Notebook: nanobody variants against an antibiotic biosynthesis monooxygenase

A phenylalanine at the end of a helix is the most distinctive feature of this site. It is a large, greasy, aromatic side chain with charged residues close by on the same helix. The target is an antibiotic biosynthesis monooxygenase from Actinomycetes, possibly one domain of a longer protein, and the binder is a nanobody. Both chains are numbered sequentially from the first residue shown.

Target sequence: MIVRMWEATIAPGRYDEAVEWVRRDLVKRALFTAGCMAAEILVHEGSPASVVLLTRWDVAPVFAEGPPDGMFVRARAQHLQTLRPDIA
Starting nanobody sequence: QVQLQESGGGLVQAGGSLRLSCTYSGQIYSNDSLGWFRQAPGKERETVATIDVGGGTTQYADAVKGRFTISRDNAKDTVYLEMNSLKPEDTAVYYCASTDYRGGGRAKLNWGQGTQVTVSS

Structure prediction before any mutation:
């Protein structure tokens, strides 16, 4: 199980637009990509605001979020391995 | 949770046609999408066609454009894949899936069991 963590800082004044794009465009495109098993959106409503998309994969992801120009001031992704808390 | 069941697979000669059906049970909402996917032996599962519930917008993989048509019949809770001009390369297990946004903030797909399509040359 690989978790892709995509983290982006939302451009000022574009919070509602950015969250809507993540909900309706990005999550759907991720779920329909081969190997994607689940998606979860996390937000921080601060100044600056940010969004995190966690996607879970059974194979190494071949996926790019492709955000619209100017919607985010920065974005990055990293792949995380699931660490099981159990003994087995 | 939405349950999906595919039917209509089988053996068909190249150039032939086939219609797959996927009956779904449970609640489907206007922000959901339904889709057909396929997996050939030794290959990753790939998207074939999708349809949005609310707007009816469809998308197709390049390899099937002009040959396959996805459609919905809301009265029968069924999504179809009409496959024409079939090629041996279309041989795969075909799966139906729906989006599920209701799992405690975690979105996923609900999958059917699959139906085999075999296209002989």

All structures and binding outcomes here were calculated; none was measured.

The phenylalanine is F32 of the target. In the starting model, S33 (CDR1), F37 (framework), T50 (CDR2), and T99 and L109 (both CDR3) of the nanobody all packed against it, and the side chain of framework T47 hydrogen-bonded to its backbone. Around this center, nanobody D52 (CDR2) formed a salt bridge with target K28, and R106 (CDR3) formed one with target E40 while lying near the like-charged R56. The backbone of A107 (CDR3) paired with that of target A39, on a strand, and K108 packed on target A38. Each variant below was built from the working design of the moment and compared with it.

1. The first variant carried K108R, near the end of CDR3. Predicted binding was essentially unchanged, so the working design kept K108. The lysine had packed on target A38; the arginine made only light contact with target L31, M37 and A38. Both side chains are long and positively charged, which may be why the exchange mattered so little.

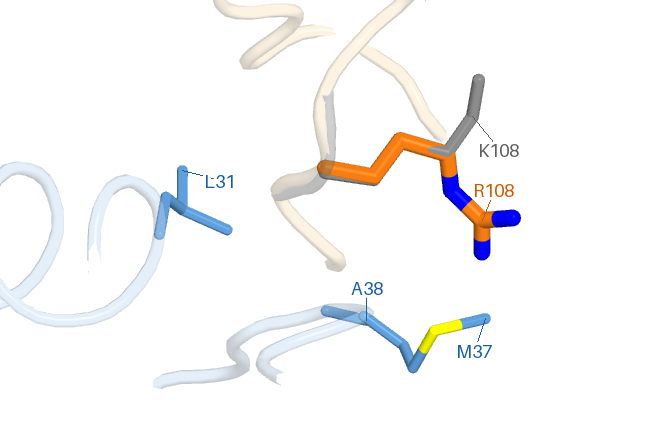
K108R, with the old side chain in gray, the new one in orange, and target residues L31, M37 and A38 in blue. Dashes in these pictures mark polar contacts in a single prediction; the text follows the consensus of the predictions, so the two can differ.

2. The next variant combined S33A in CDR1 with A107F in CDR3. It was a better predicted binder and became the working design. A33 still packed on target F32 and now also on K28. F107 kept the backbone pairing with target A39 and laid its new ring against V27 and I41. Nearby, the backbone of G105 paired with that of target I41, while R106 moved out of contact with R56, a like charge. A larger greasy side chain at 107 plausibly suited the hydrophobic V27 and I41, but the two substitutions were not separated, so neither can be given the credit.

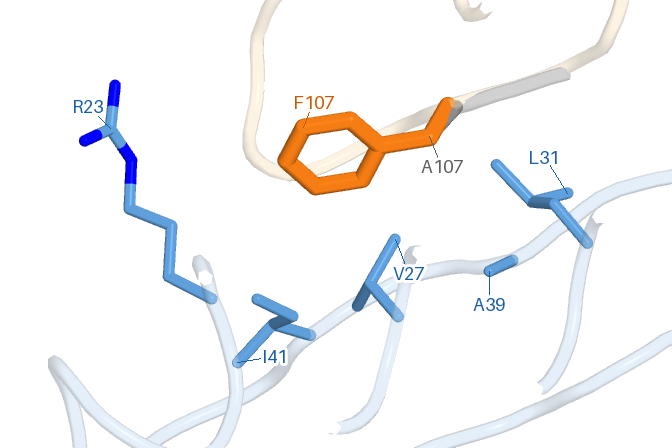
A107F, with the old side chain in gray, the new one in orange, and target residues R23, V27, L31, A39 and I41 in blue.

3. A33W and G35L were then introduced together in CDR1. This variant was predicted to bind far worse, and both changes were dropped. A33 had packed on target K28 and F32, and G35 had lightly touched F32. The model could not place the variant reliably, so its new contacts cannot be read. Both substitutions put much more bulk close to F32, perhaps more than the space allowed, though the pair does not show which was the more harmful.

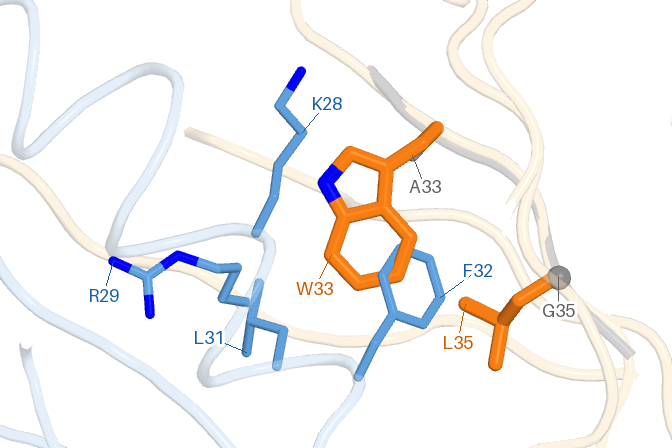
A33W and G35L laid onto the earlier design's pose, with old side chains in gray, new ones in orange, and target residues K28, R29, L31 and F32 in blue.

4. L34A, also in CDR1, was tested alone. It scored above the working design and replaced it. The leucine had only grazed target F32, and the alanine did the same. The listed contacts therefore do not explain the gain; the smaller side chain may simply have fitted better within the loop.

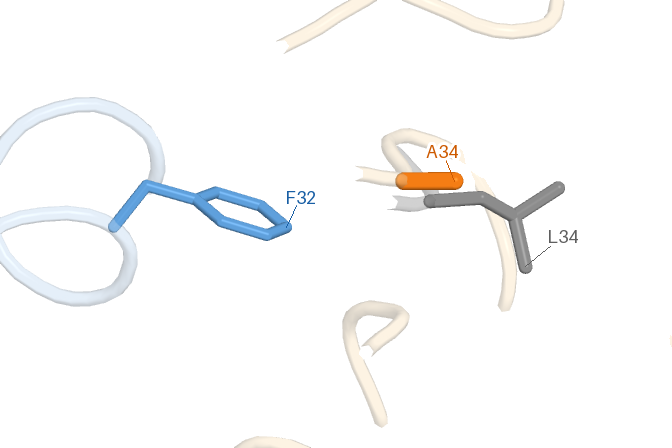
L34A, with the old side chain in gray, the new one in orange, and target residue F32 in blue.

5. G105D placed an acidic side chain in CDR3. Predicted binding was greatly reduced, and G105 stayed. The backbone pairing with target I41 survived, and the aspartate also packed on that residue. However, its negative charge now sat close to target E40, also negative, and repulsion between them is a likely reason for the loss.

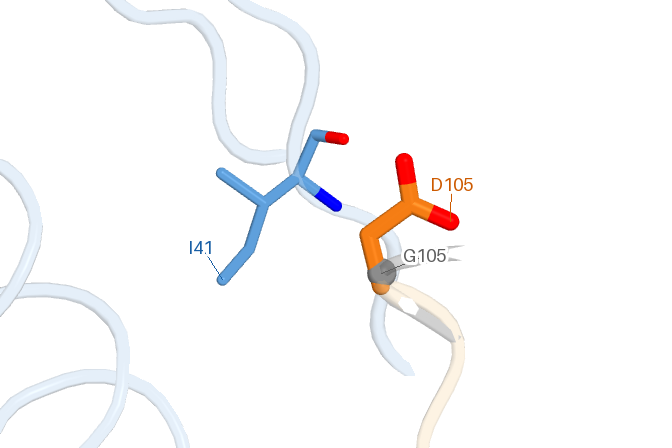
G105D, with the old side chain in gray, the new one in orange, and target residue I41 in blue.

6. L109Q changed a greasy CDR3 side chain to a polar one. The variant scored far below the working design, which kept its leucine. L109 had packed on target L31 and F32, whereas the glutamine variant had no reliably modeled pose. A polar amide is probably a poor substitute for leucine beside two hydrophobic residues.

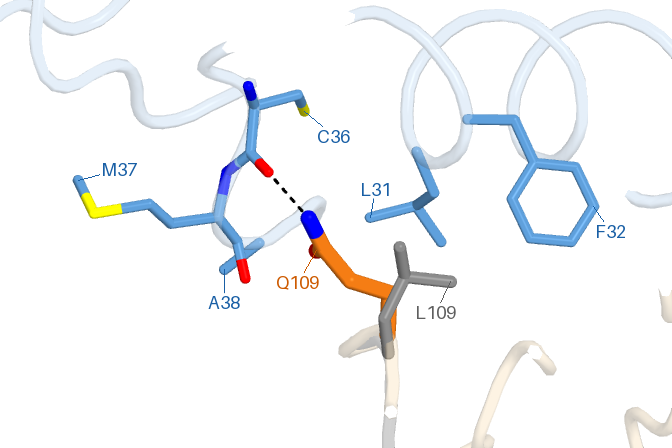
L109Q, with the old side chain in gray, the new one in orange, and target residues L31, F32, C36, M37 and A38 in blue.

7. This variant paired A34L, which restored the original CDR1 leucine, with D52Q in CDR2. It was a far poorer predicted binder, and neither change was kept. Before the substitutions, A34 of the nanobody lightly touched target F32 and D52 held its salt bridge with K28. The new arrangement could not be modeled with confidence. Glutamine has no charge with which to answer the lysine, which may have contributed, but the two effects remain entangled.

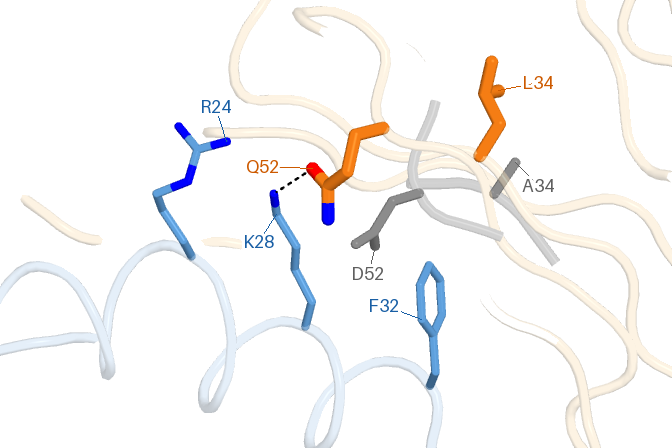
D52Q and A34L, with old side chains in gray, new ones in orange, and target residues R24, K28 and F32 in blue.

8. F107H and L109F were made together in CDR3. Predicted binding fell sharply, and the working design was left as it was. F107 had packed on target V27 and I41 while its backbone paired with A39; L109 had packed on L31 and F32. No dependable pose emerged for the variant. Histidine is more polar than phenylalanine and so perhaps less at home by V27 and I41, but the share of the loss due to L109F is unknown.

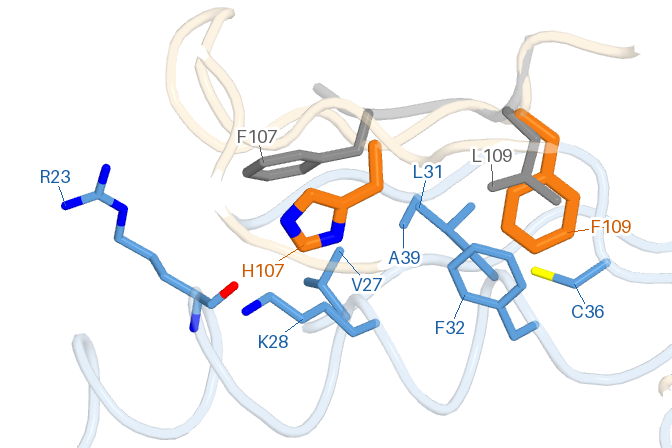
F107H and L109F laid onto the earlier design's pose, with old side chains in gray, new ones in orange, and target residues R23, V27, K28, L31, F32, C36 and A39 in blue.

9. D52N in CDR2 was joined by A97G at the start of CDR3. The pair was predicted to weaken binding severely and was not carried forward. D52 had formed the salt bridge with target K28, and A97 had lightly touched F32. The variant's pose was too uncertain to interpret. Asparagine is close to aspartate in size but lacks its charge, a plausible cost opposite a lysine; A97G may have added to it.

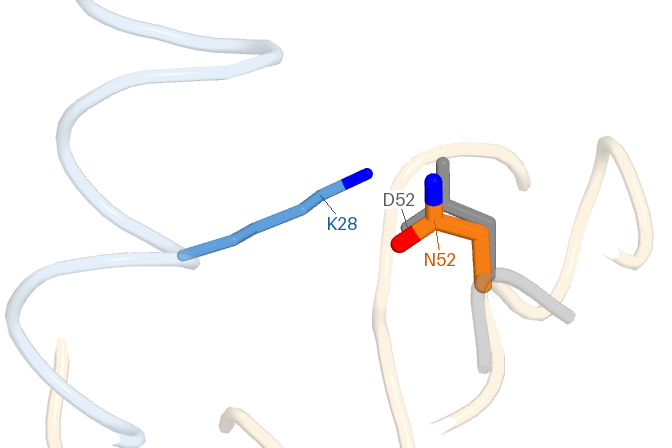
D52N, with the old side chain in gray, the new one in orange, and target residue K28 in blue.

10. S98Y and T99S altered neighboring CDR3 positions. The variant was a poorer predicted binder, so S98 and T99 remained. Y98 found no steady partner on the target, and S99 only brushed F32, where the threonine had packed. Framework F37 gained contact with the target's own A34, without rescuing the prediction. Serine lacks threonine's methyl group, which may account for the thinner contact at 99, though Y98 could also have done harm.

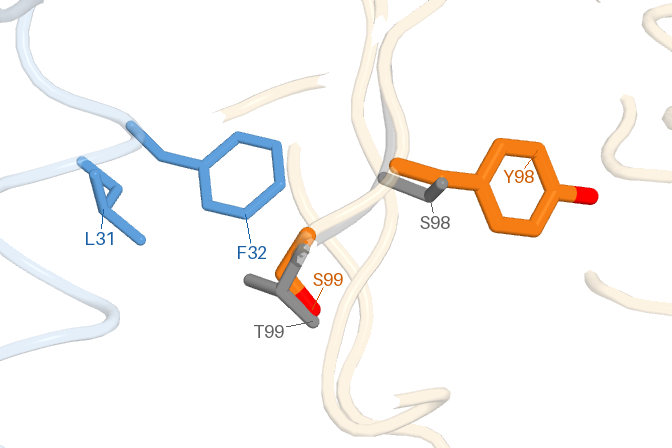
T99S and S98Y, with old side chains in gray, new ones in orange, and target residues L31 and F32 in blue.

11. T50R replaced a short CDR2 side chain with a long, positively charged one. It was predicted to strengthen binding and was carried forward. Both residues packed on target F32, and with the arginine in place A97 packed there too. The longer side chain probably offered F32 more surface.

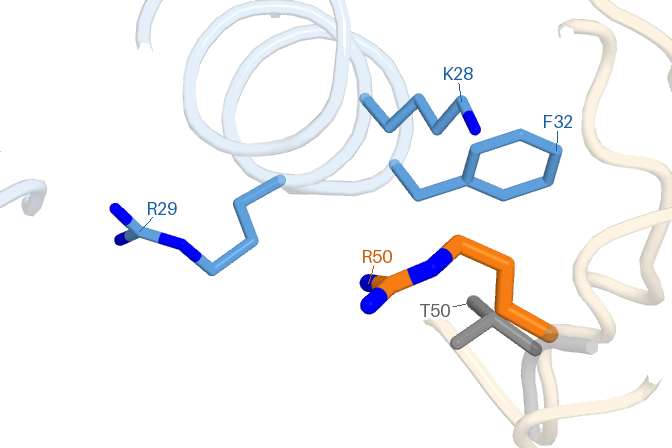
T50R, with the old side chain in gray, the new one in orange, and target residues K28, R29 and F32 in blue.

12. R50Y then tested an aromatic side chain at the same position. It scored level with the working design, which retained R50. The tyrosine kept the packing on target F32 and added R29. A large side chain that can lie against the phenylalanine seems to serve here with or without a positive charge.

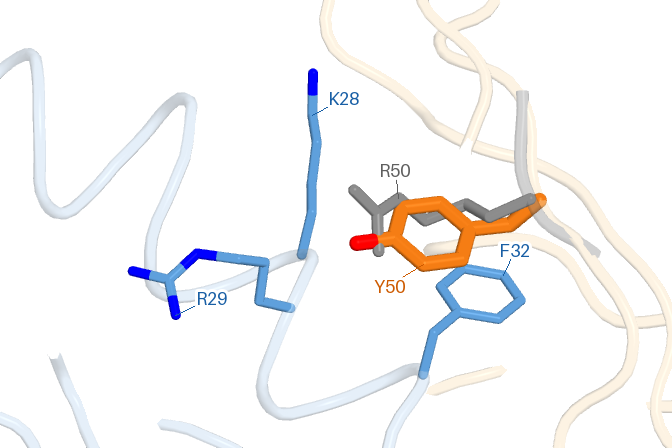
R50Y, with the old side chain in gray, the new one in orange, and target residues K28, R29 and F32 in blue.

13. G105V and L109Y were combined in CDR3. This variant was predicted to bind much worse, and both original residues stayed. G105 had paired through its backbone with target I41, and L109 had packed on L31 and F32. The variant's own contacts could not be modeled reliably. Both new side chains are bulkier, so crowding is possible, but its source cannot be assigned to one position.

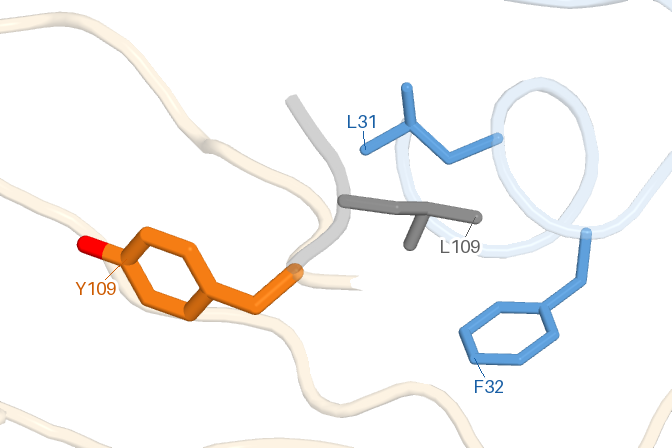
L109Y laid onto the earlier design's pose, with the old side chain in gray, the new one in orange, and target residues L31 and F32 in blue.

14. T99A revisited CDR3 with a single substitution. Predicted binding was reduced, and T99 was kept. The contacts gave a mixed account: the alanine packed on target F32, where the threonine had made only light contact with L31 and F32, and F37, D52 and F107 gained packing on A34, K28 and L31 of the target. Against that, N31 lost its contacts with R24 and K28, and A97 no longer packed on F32. Those losses may have outweighed the gains, but the contacts do not settle the matter.

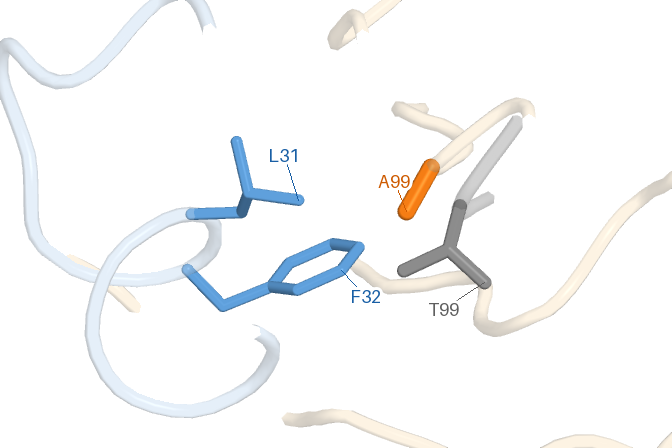
T99A, with the old side chain in gray, the new one in orange, and target residues L31 and F32 in blue.

15. N31E put a negative charge in CDR1. The variant was neither better nor worse by prediction, and N31 stayed. The asparagine had packed on and hydrogen-bonded to target R24, while its backbone bonded to K28. The glutamate kept only the backbone bond, and the D52 salt bridge with K28 disappeared. Those losses alone might have been expected to lower predicted binding; attraction between the new negative charge and the positive residues nearby may have compensated.

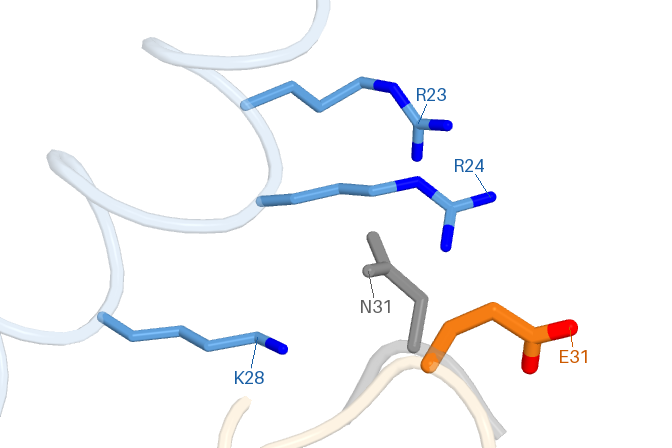
N31E, with the old side chain in gray, the new one in orange, and target residues R23, R24 and K28 in blue.

16. R106K exchanged one positively charged CDR3 side chain for another. Predicted binding held steady, and the working design kept R106. Both residues packed on target E40. Retaining a positive charge beside this acidic residue probably explains the tolerance.

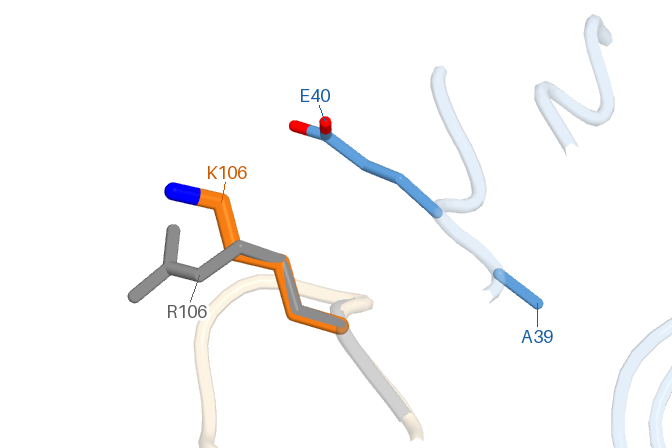
R106K, with the old side chain in gray, the new one in orange, and target residues A39 and E40 in blue.

The best design overall was therefore the start plus S33A, L34A, T50R and A107F, a far better predicted binder than the original.

Final nanobody sequence: QVQLQESGGGLVQAGGSLRLSCTYSGQIYSNDAAGWFRQAPGKERETVARIDVGGGTTQYADAVKGRFTISRDNAKDTVYLEMNSLKPEDTAVYYCASTDYRGGGRFKLNWGQGTQVTVSS

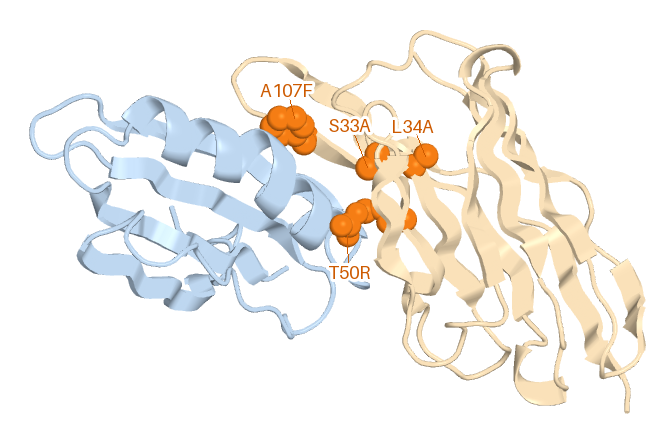
The whole final complex, with the target in pale blue, the nanobody in pale orange, and the side chains that differ from the start shown as orange spheres.

What this target wants from a binder, as far as the predictions go, is a close hydrophobic surface around F32, framed by matching charges. L109 is central: glutamine alone was predicted to be very costly there, and phenylalanine and tyrosine appeared only in failed pairs. Position 50 favors a large side chain that can pack on F32, with arginine and tyrosine predicted equal. CDR1 favors small residues: alanine beat leucine at 34, while alanine at 33 is supported only within a pair, as is the warning against tryptophan. Threonine is preferred to alanine at 99, for reasons the contacts leave unclear.

Along the target strand, the predictions favor phenylalanine at 107, near V27 and I41, though its benefit was never isolated. Glycine suits 105, where an acidic side chain near E40 should be avoided. A positive charge suits 106, beside E40, and either lysine or arginine serves at 108. Aspartate at 52 is the cautious choice opposite K28: its neutral replacements failed only in company, and N31E lost the salt bridge without a predicted penalty. Position 31 itself accepts asparagine or glutamate.